The target is a DUF3558 domain-containing protein from Streptomyces, possibly just one domain of it.

Target sequence: MSSFIGRCAVIAGVGCGLLFMPGCSGGGQNYTLPDRVCGVAVDGKRLAPLLPDGGDVTARASDISSERPRCRITVDNQLVVNISRDVVDTATDPFEVSEWRVGMDGDPAPAAGPLGQDARIADSAALVVKACTYRGSPHKYAVLVELTGKKPVPEDRAERRKALERFVDDYVPSALTAQGCS

Starting minibinder sequence: MENVEELFKKLMKDMKEGEIITLYLSEDDFFKFKKLVDKYGKDKFKILGDYLMKNGKYYYVELYRYP

Structure prediction before any mutation:
């Protein structure tokens, strides 16, 4: 996508962090996809398949702390994507700790693509763990993306798993940068 | 904090649609609470996967009430 188109969409959409306005109802996604959610750049083409049809999308930060950002994405009053990011000790293995495993029901498996063993992709969630030098010290960074709607999309399980993986492939590098991991 | 079964019953009765609340639960109470949600509350609640493990002793649990 060219930078002009991205900037026009942001400007025309009024405030990229949230806006999205237009409340028309009808078939399809009748909202403008953001290029940034809760301070992290996103590729709207990779986010879109994870969002149900509707008239309005909102992203709202609900951070626990600066080391534990939380982002809640709502379409038409339903929370549909929850993103949790956590800077943790190197001794922690988020793949084994139950609090990152909530939502990882549904056959978690390593990513097929470039994240490989750094990720587990499940039927309705993805967990990615990367090294993170944070404030000068080694840490890990855990990124959990959950599809929280009662009927997550895409409806086809295999397509949904692929869409989750494509989203985190792009999202996680941007999230590392936004967190200040070097 | 009170008995986790009593907490669950109160939330089933009183929690408003679309609301997200935060609970601080001991490890034992969290696993009991999760079982109650899984058995009796799946159509009404979602436990979000963002927990705070402060010193490994407490879970920070966010509970979403479906509209």
């Amino acid at each position: 996508m060219s930078s002009f188109i991205g900037r026009c969409a942001v400007i025309a959409g009024v405030g990229c962090g949230l806006l999205f306005m237009p409340g028309c109802s009808g078939g399809g996604q009748n909202y403008t996809l953001p290029d940034r959610v809760c301070g992290v750049a996103v590729d709207g083409k990779r986010l879109a398949p994870l969002l149900p049809d509707g008239g309005d999308v909102t992203a709202r930060a609900s951070d626990i702390s600066s080391e534990r950002p939380r982002c809640r994405i709502t379409v038409d009053n339903q929370l549909v994507v929850n993103i949790s990011r956590d800077v943790v000790d190197t001794a922690t293995d988020p793949f084994e700790v139950s609090e990152w495993r909530v939502g990882m029901d549904g056959d978690p498996a390593p990513a097929a693509g470039p994240l490989g063993q750094d990720a587990r992709i499940a039927d309705s969630a993805a967990l990615v763990v990367k090294a993170c030098t944070y404030r000068g010290s080694p840490h890990k960074y855990a990124v959990l993306v959950e599809l929280t709607g009662k009927k997550p999309v895409p409806e086809d399980r295999a397509e949904r798993r692929k869409a989750l993986e494509r989203f985190v492939d792009d999202y996680v590098p941007s999230a590392l940068t936004a967190q200040g991991c070097s | 904090m009170e008995n986790v079964e009593e907490l669950f019953k109160k939330l089933m009765k009183d929690m408003k649609e679309g609301e997200i609340i935060t609970l601080y639960l001991s490890e034992d109470d969290f696993f009991k609470f999760k079982k109650l949600v899984d058995k009796y509350g799946k159509d009404k609640f979602k436990i979000l996967g963002d927990y705070l493990m402060k010193n490994g002793k407490y879970y920070y649990v966010e509970l979403y009430r479906y509209p």

All the structures and outcomes here are predicted by computer, and none has been measured in the lab.

## Variant 1: I20R and G49S

The binder's I20, on strand 1, rests against the target's R72, while its loop residue G49 makes a backbone hydrogen bond to the target's E146. Compared with the reference (the best design so far, here the starting one), does this pair enhance, reduce or preserve affinity?

Result: It sharply reduces predicted affinity. The model finds no convincing binding position. An arginine facing R72 may be repelled, or serine may crowd the loop, but the two effects cannot be separated.

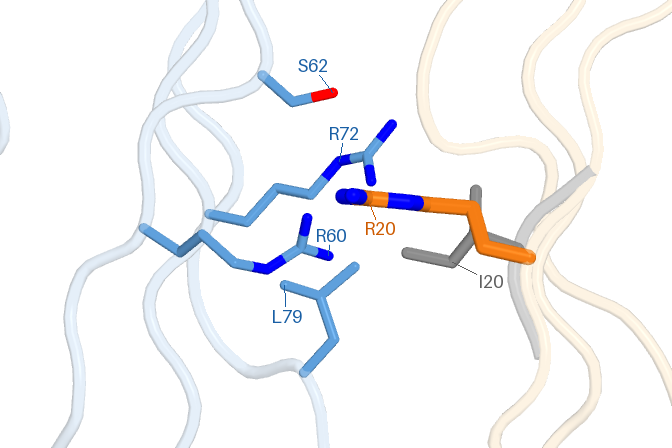
I20R overlaid on the reference pose near the target's R72 and L79, with the old side chain gray, the new one orange and target residues blue. Each close-up shows one of several predicted models, with close polar atoms joined by dashes; the description keeps to bonds found in a majority of the models.

## Variant 2: D50V

In a binder loop, D50 forms a salt bridge with the target's R70. Does binding rise after D50V?

Result: Yes, predicted binding rises, and this becomes the reference. V50 gives up the salt bridge and meets V102 on a target helix, while the binder's L48 picks up the target's N82. A nonpolar contact may be worth more here than a charge that is costly to pull out of water.

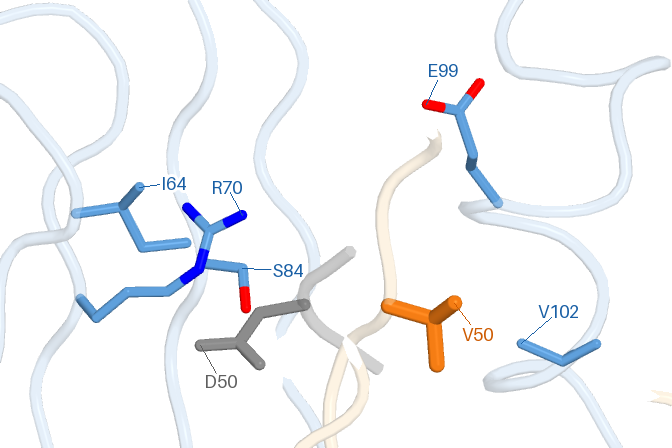
D50V with the target's R70, E99 and V102.

## Variant 3: L48K and L52D

L48, on binder strand 2, touches the target's L79, N82 and T148. The binder's loop residue L52 lies against the target's E99 and hydrogen-bonds to it through the backbone. Would binding suffer with both swaps?

Result: Yes, predicted binding suffers badly. No reliable complex emerges. Lysine puts a charge beside the target's nonpolar L79, and aspartate brings one acid close to another, so either could be responsible.

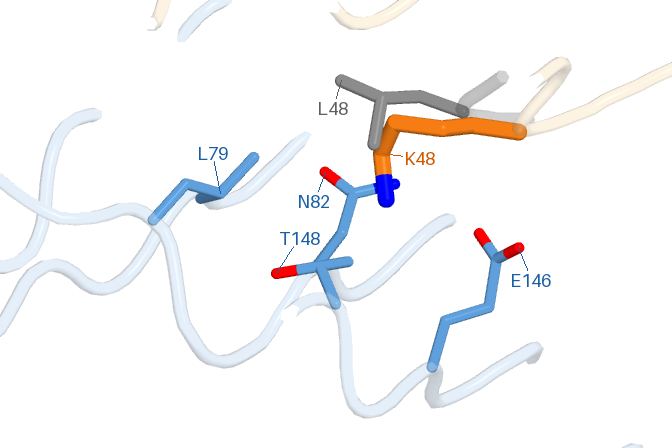
L48K with the target's L79, N82, E146 and T148.

## Variant 4: K46Y

K46, also on binder strand 2, leans on the target's T148. What would you expect from K46Y?

Result: Expect stronger binding, according to the model, and this is the new reference. Y46 keeps the T148 contact, lies against the target's E146 and hydrogen-bonds to it, although the binder's G49 loses its own bond to E146. Tyrosine probably suits this spot by pairing a broad ring with a polar tip.

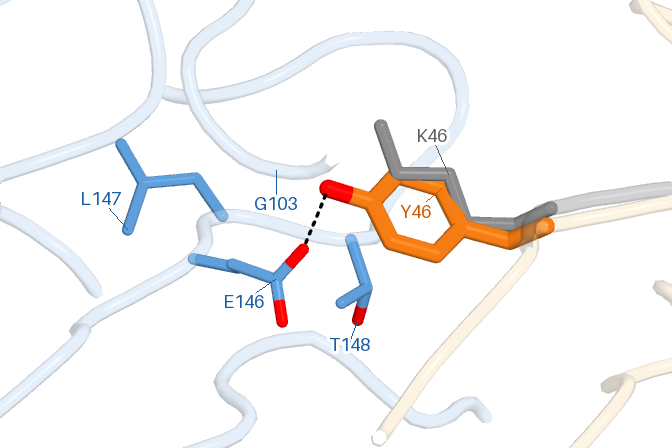
K46Y with the target's E146, L147 and T148.

## Variant 5: L52K

The binder's L52 meets the target's E99 through side-chain contact and a backbone hydrogen bond. Does L52K enhance binding?

Result: No, predicted binding is about the same, so the reference stays. K52 preserves both interactions but forms no salt bridge with E99, which may be why its charge adds little. Elsewhere, the binder's K34 pairs with the target's D105 and G49 regains its bond to E146, without a clear payoff.

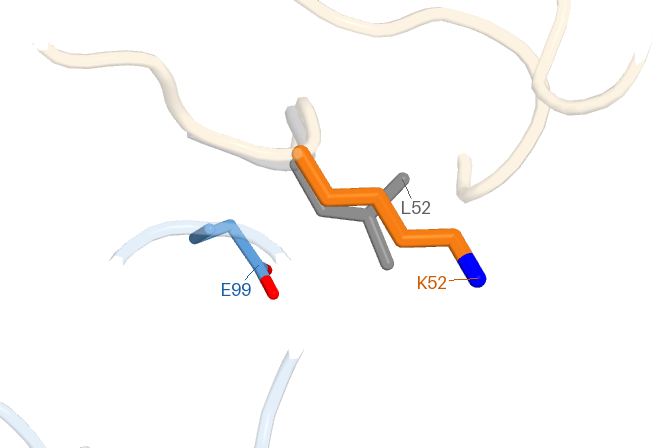
L52K beside the target's E99.

## Variant 6: Y60F and Y66A

Y60, on binder strand 3, touches the target's I64. Y66, in the binder's tail, hydrogen-bonds to the backbone of the target's T148 and covers G149 and K150. What's the call on this pair: keep, cut or indifferent?

Result: Cut; predicted binding is far worse. F60 still reaches I64, but A66 has no lasting contact. The binder settles differently, losing the bonds from its D43 to the target's K150 and from its Y46 to E146. The missing ring at 66 is the likelier cause, though this pair cannot prove it.

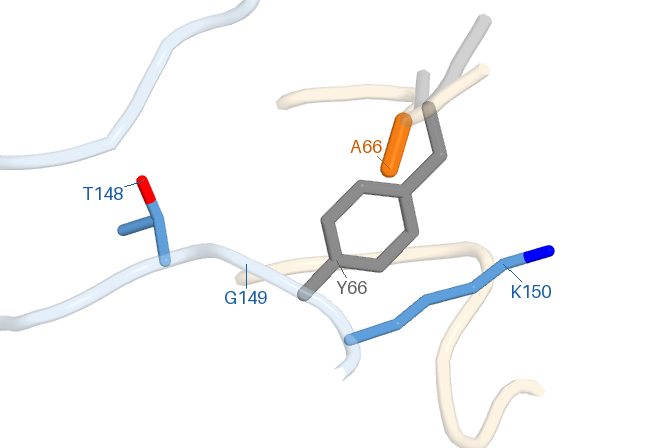
Y66A with the target's T148, G149 and K150.

## Variant 7: Y46R and Y59R

The binder's Y46 engages the target's E146 and T148, and Y59, on strand 3, rests on the target's E99. Are these swaps affinity-enhancing, affinity-reducing or neutral?

Result: Affinity-reducing, the model predicts, so both tyrosines stay. R46 forms a salt bridge with E146, hydrogen-bonds to the target's L147 backbone and still touches T148, but R59 finds no stable partner. Attractive charges apparently do not make up for the pair of lost rings.

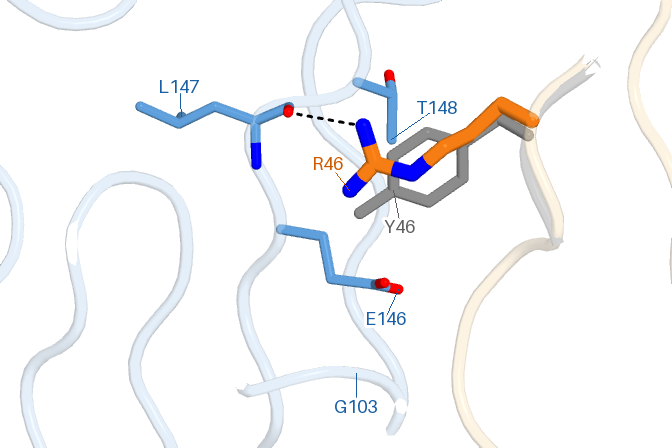
Y46R with the target's E146, L147 and T148.

## Variant 8: I20L

The binder's I20 sits against R72 on a target strand. Does binding rise with leucine in its place?

Result: No, predicted binding falls, and I20 stays. L20 still touches R72, but the binder's L48 loses the target's L79. The two side chains are the same size, so shape probably matters, and isoleucine's branching near the backbone also suits a strand.

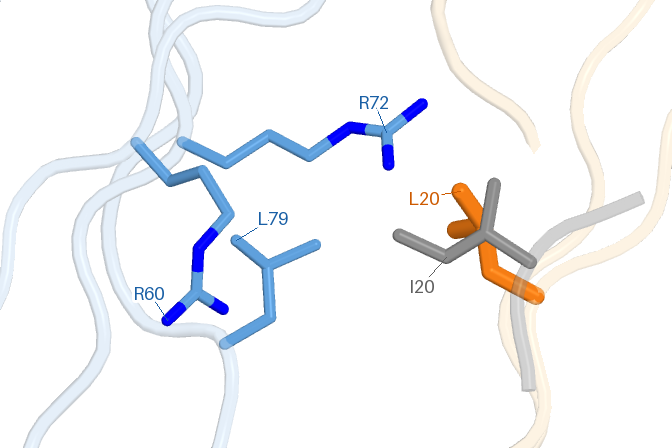
I20L with the target's R60, R72 and L79.

## Variant 9: Y46R and Y66A

The binder's Y46 hydrogen-bonds to the target's E146, and its Y66 lies along the target loop from T148 to K150. Would binding suffer if both were swapped?

Result: Yes, it is predicted to suffer greatly, and neither swap is kept. The binder changes position, R46 only grazes that loop, A66 loses hold, and the binder's D43 no longer bonds to K150. R46's salt bridge from variant 7 is absent, suggesting that it depends on the surrounding fit.

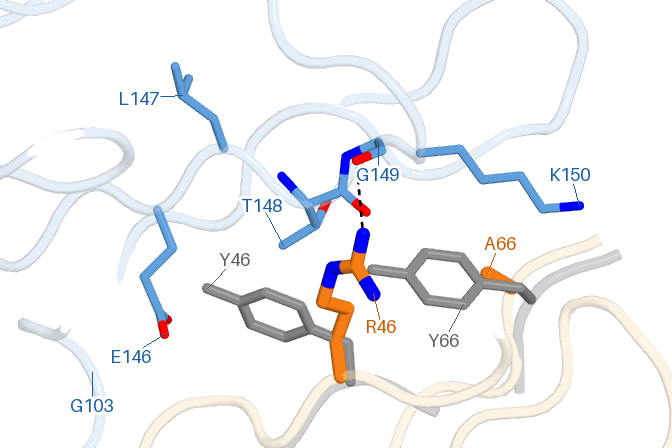
Y46R and Y66A with the target's E146 and T148 to K150.

## Variant 10: L48M and L52R

The binder's L48 touches the target's L79 and N82, while L52 contacts and hydrogen-bonds to the target's E99. What would you expect from these swaps together?

Result: Expect stronger binding, by this prediction, and both enter the reference. M48 keeps L79 and N82, and R52 touches E99 without the backbone bond. The binder's G49 now hydrogen-bonds to the target's R70, and V50 moves from the target's V102 to E99. The loop may be seated better, but neither swap can take sole credit.

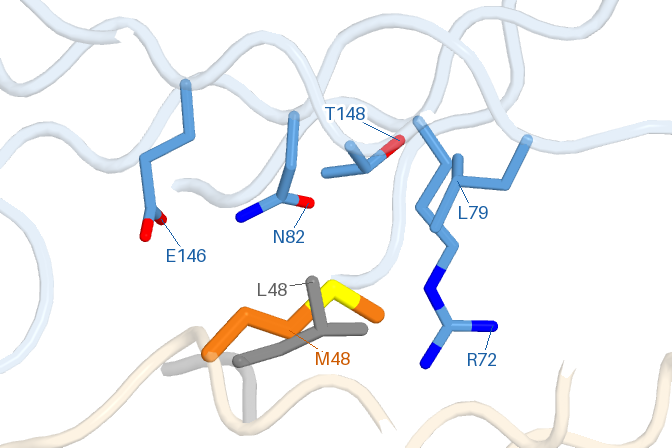
L48M with the target's R72, L79, N82 and E146.

## Variant 11: Y60K

The binder's Y60 rests against I64 in a target loop. Does Y60K enhance binding?

Result: No, it reduces predicted binding and is dropped. K60 makes no consistent contact. The binder's G49 also loses the target's R70, and its V50 and R52 leave E99, with V50 returning to V102. A flexible, charged chain is probably a poor substitute for a ring against nonpolar I64.

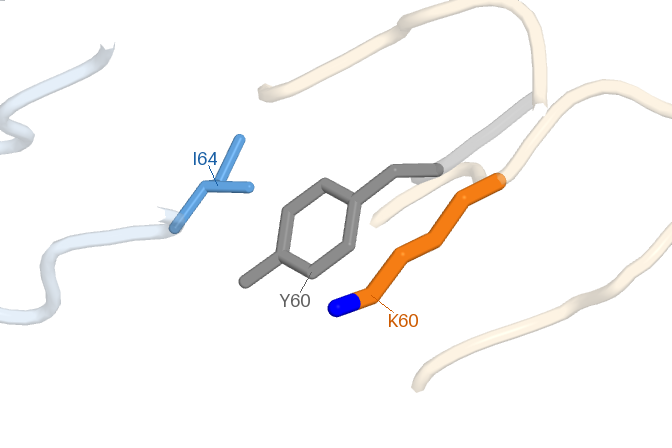
Y60K beside the target's I64.

## Variant 12: I20L with M48 and R52 in place

In the updated reference, the binder's I20 still touches the target's R72. Is I20L now a keep, a cut or a matter of indifference?

Result: Cut; predicted binding worsens again. L20 retains R72, but this time the binder's G49 loses its bond to the target's R70. A setback in both backgrounds suggests a real preference for isoleucine's shape.

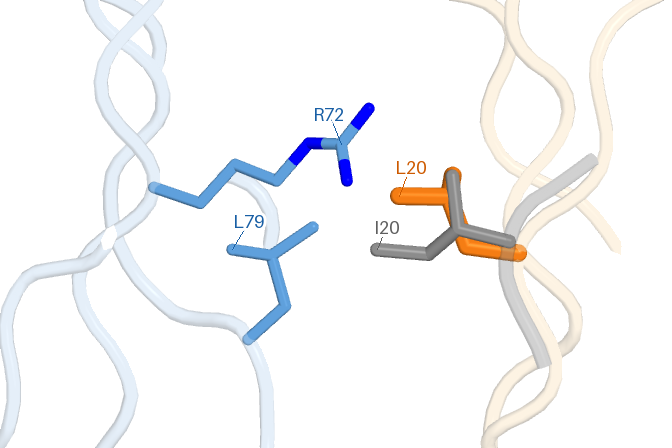
I20L with the target's R72 and L79.

## Variant 13: Y51F

Y51, in a binder loop, lies against the target's I64 and R68. Does Y51F enhance affinity, reduce it or leave it alone?

Result: It is predicted to be roughly neutral, and the reference keeps Y51. F51 touches the same residues, so the ring seems to do the work with little help from the hydroxyl.

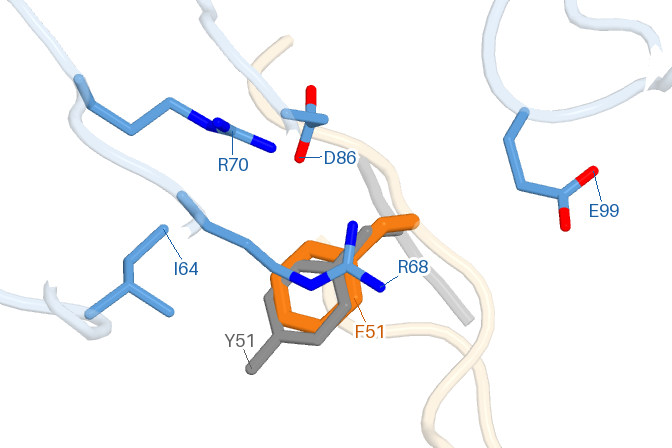
Y51F with the target's I64, R68 and R70.

## Variant 14: M48F

The binder's M48 fits against the target's L79 and N82. Does binding rise after M48F?

Result: No, predicted binding falls, so methionine stays. F48 reaches both residues, but the neighboring G49 loses its bond to the target's R70. A rigid ring may be harder to accommodate than leucine or methionine.

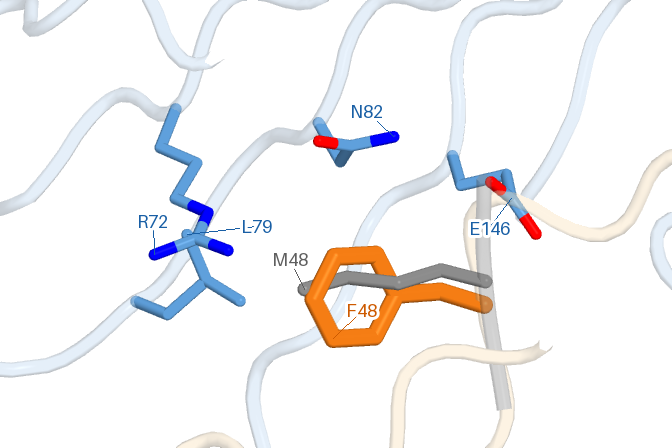
M48F with the target's R72, L79, N82 and E146.

## Variant 15: G49P

The binder's G49 hydrogen-bonds through its backbone to the target's R70. Would binding suffer with G49P?

Result: Yes, predicted binding suffers heavily, and glycine stays. P49 touches the target's L144 and E146 instead, while the binder's Y59 trades the target's E99 for a hydrogen bond to S98. Proline restricts the backbone and probably prevents a loop shape that glycine allows.

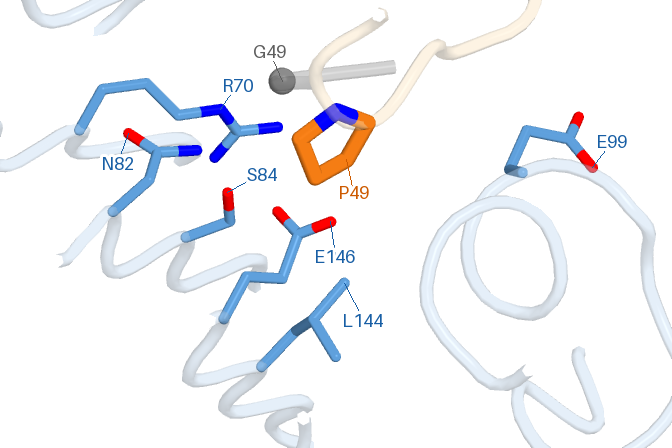
G49P with the target's R70, L144 and E146.

## Variant 16: V50I

The binder's V50 rests on the target's E99. What would you expect from V50I?

Result: Expect roughly unchanged binding, the model says, so V50 remains. I50 reaches both E99 and the target's V102. There seems to be room for the larger nonpolar side chain, but little reward.

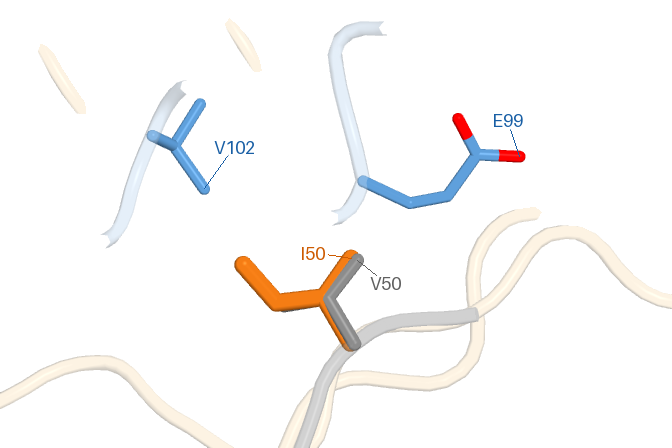
V50I with the target's E99 and V102.

## Variant 17: Y66N

The binder's Y66 bonds to the target's T148 backbone and covers G149 and K150. Does Y66N enhance binding?

Result: No, it greatly reduces predicted binding and is dropped. The model cannot place the binder with confidence. Asparagine can form hydrogen bonds but lacks tyrosine's reach and surface. This single swap supports the suspicion that losing Y66 hurt variants 6 and 9.

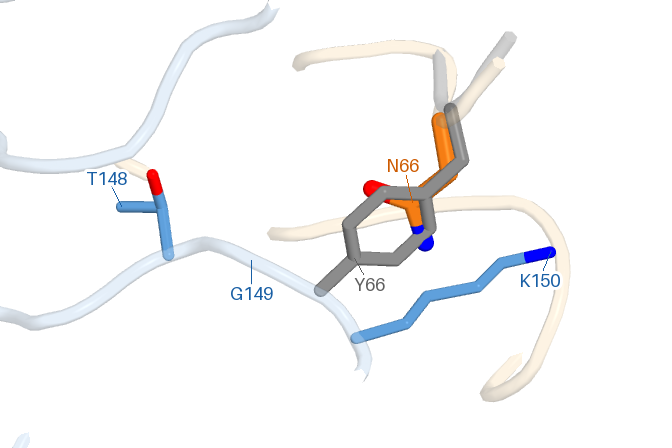
Y66N overlaid on the reference pose by the target's T148, G149 and K150.

## Variant 18: I20A

The binder's I20 presses against the target's R72. What's your call on I20A: keep, cut or indifferent?

Result: Cut; predicted binding is much worse. A20 hardly reaches R72, the binder moves, and its G49 switches from the target's R70 to E146. Alanine is probably too small to prop up this part of the interface.

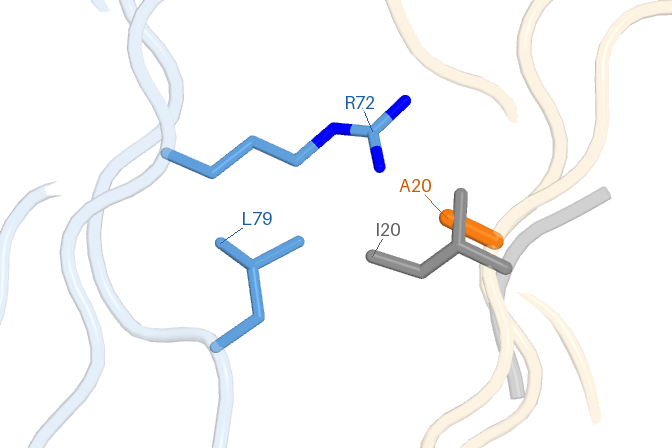
I20A with the target's R72 and L79.

## What this target wants

The best design is variant 10, which carries K46Y, L48M, D50V and L52R and is predicted to bind far better than the start, with a confidently modelled interface.

Final sequence: MENVEELFKKLMKDMKEGEIITLYLSEDDFFKFKKLVDKYGKDKFYIMGVYRMKNGKYYYVELYRYP

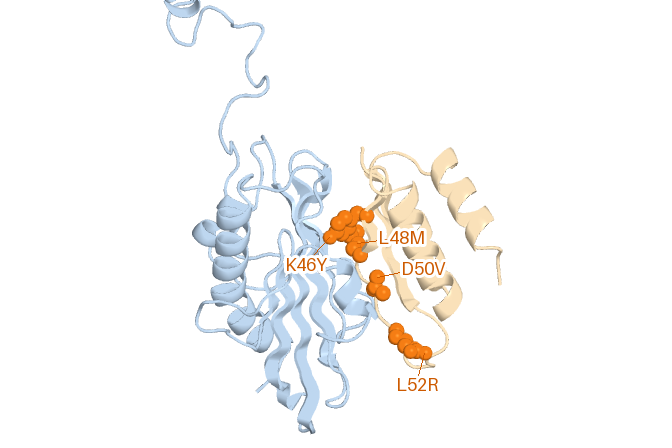
The final complex, with the target pale blue, the binder pale orange and the side chains changed from the start as orange spheres.

The predictions favor tyrosines at binder positions 46 and 66, gripping the target from E146 to K150, and isoleucine at 20 against the target's R72. They also favor methionine at 48 against the target's L79 and N82, though it was only tried alongside R52, and a flexible glycine at 49.

Near the target's E99 and V102, binder position 50 does well with valine or isoleucine, and 52 accepts leucine, lysine or arginine. Rings suit binder positions 51 and 60 beside the target's I64, with the hydroxyl optional at 51. The binder's D43, E62 and Y64, never swapped, keep their polar links to the target's K150, R72 and L79 backbone, respectively.

The predictions argue against shrinking binder residues 20 or 66, and against leucine at 20, phenylalanine at 48, proline at 49 or lysine at 60. Although the target's surface is rich in charges, the models generally favor well-fitted nonpolar and aromatic side chains over added charge.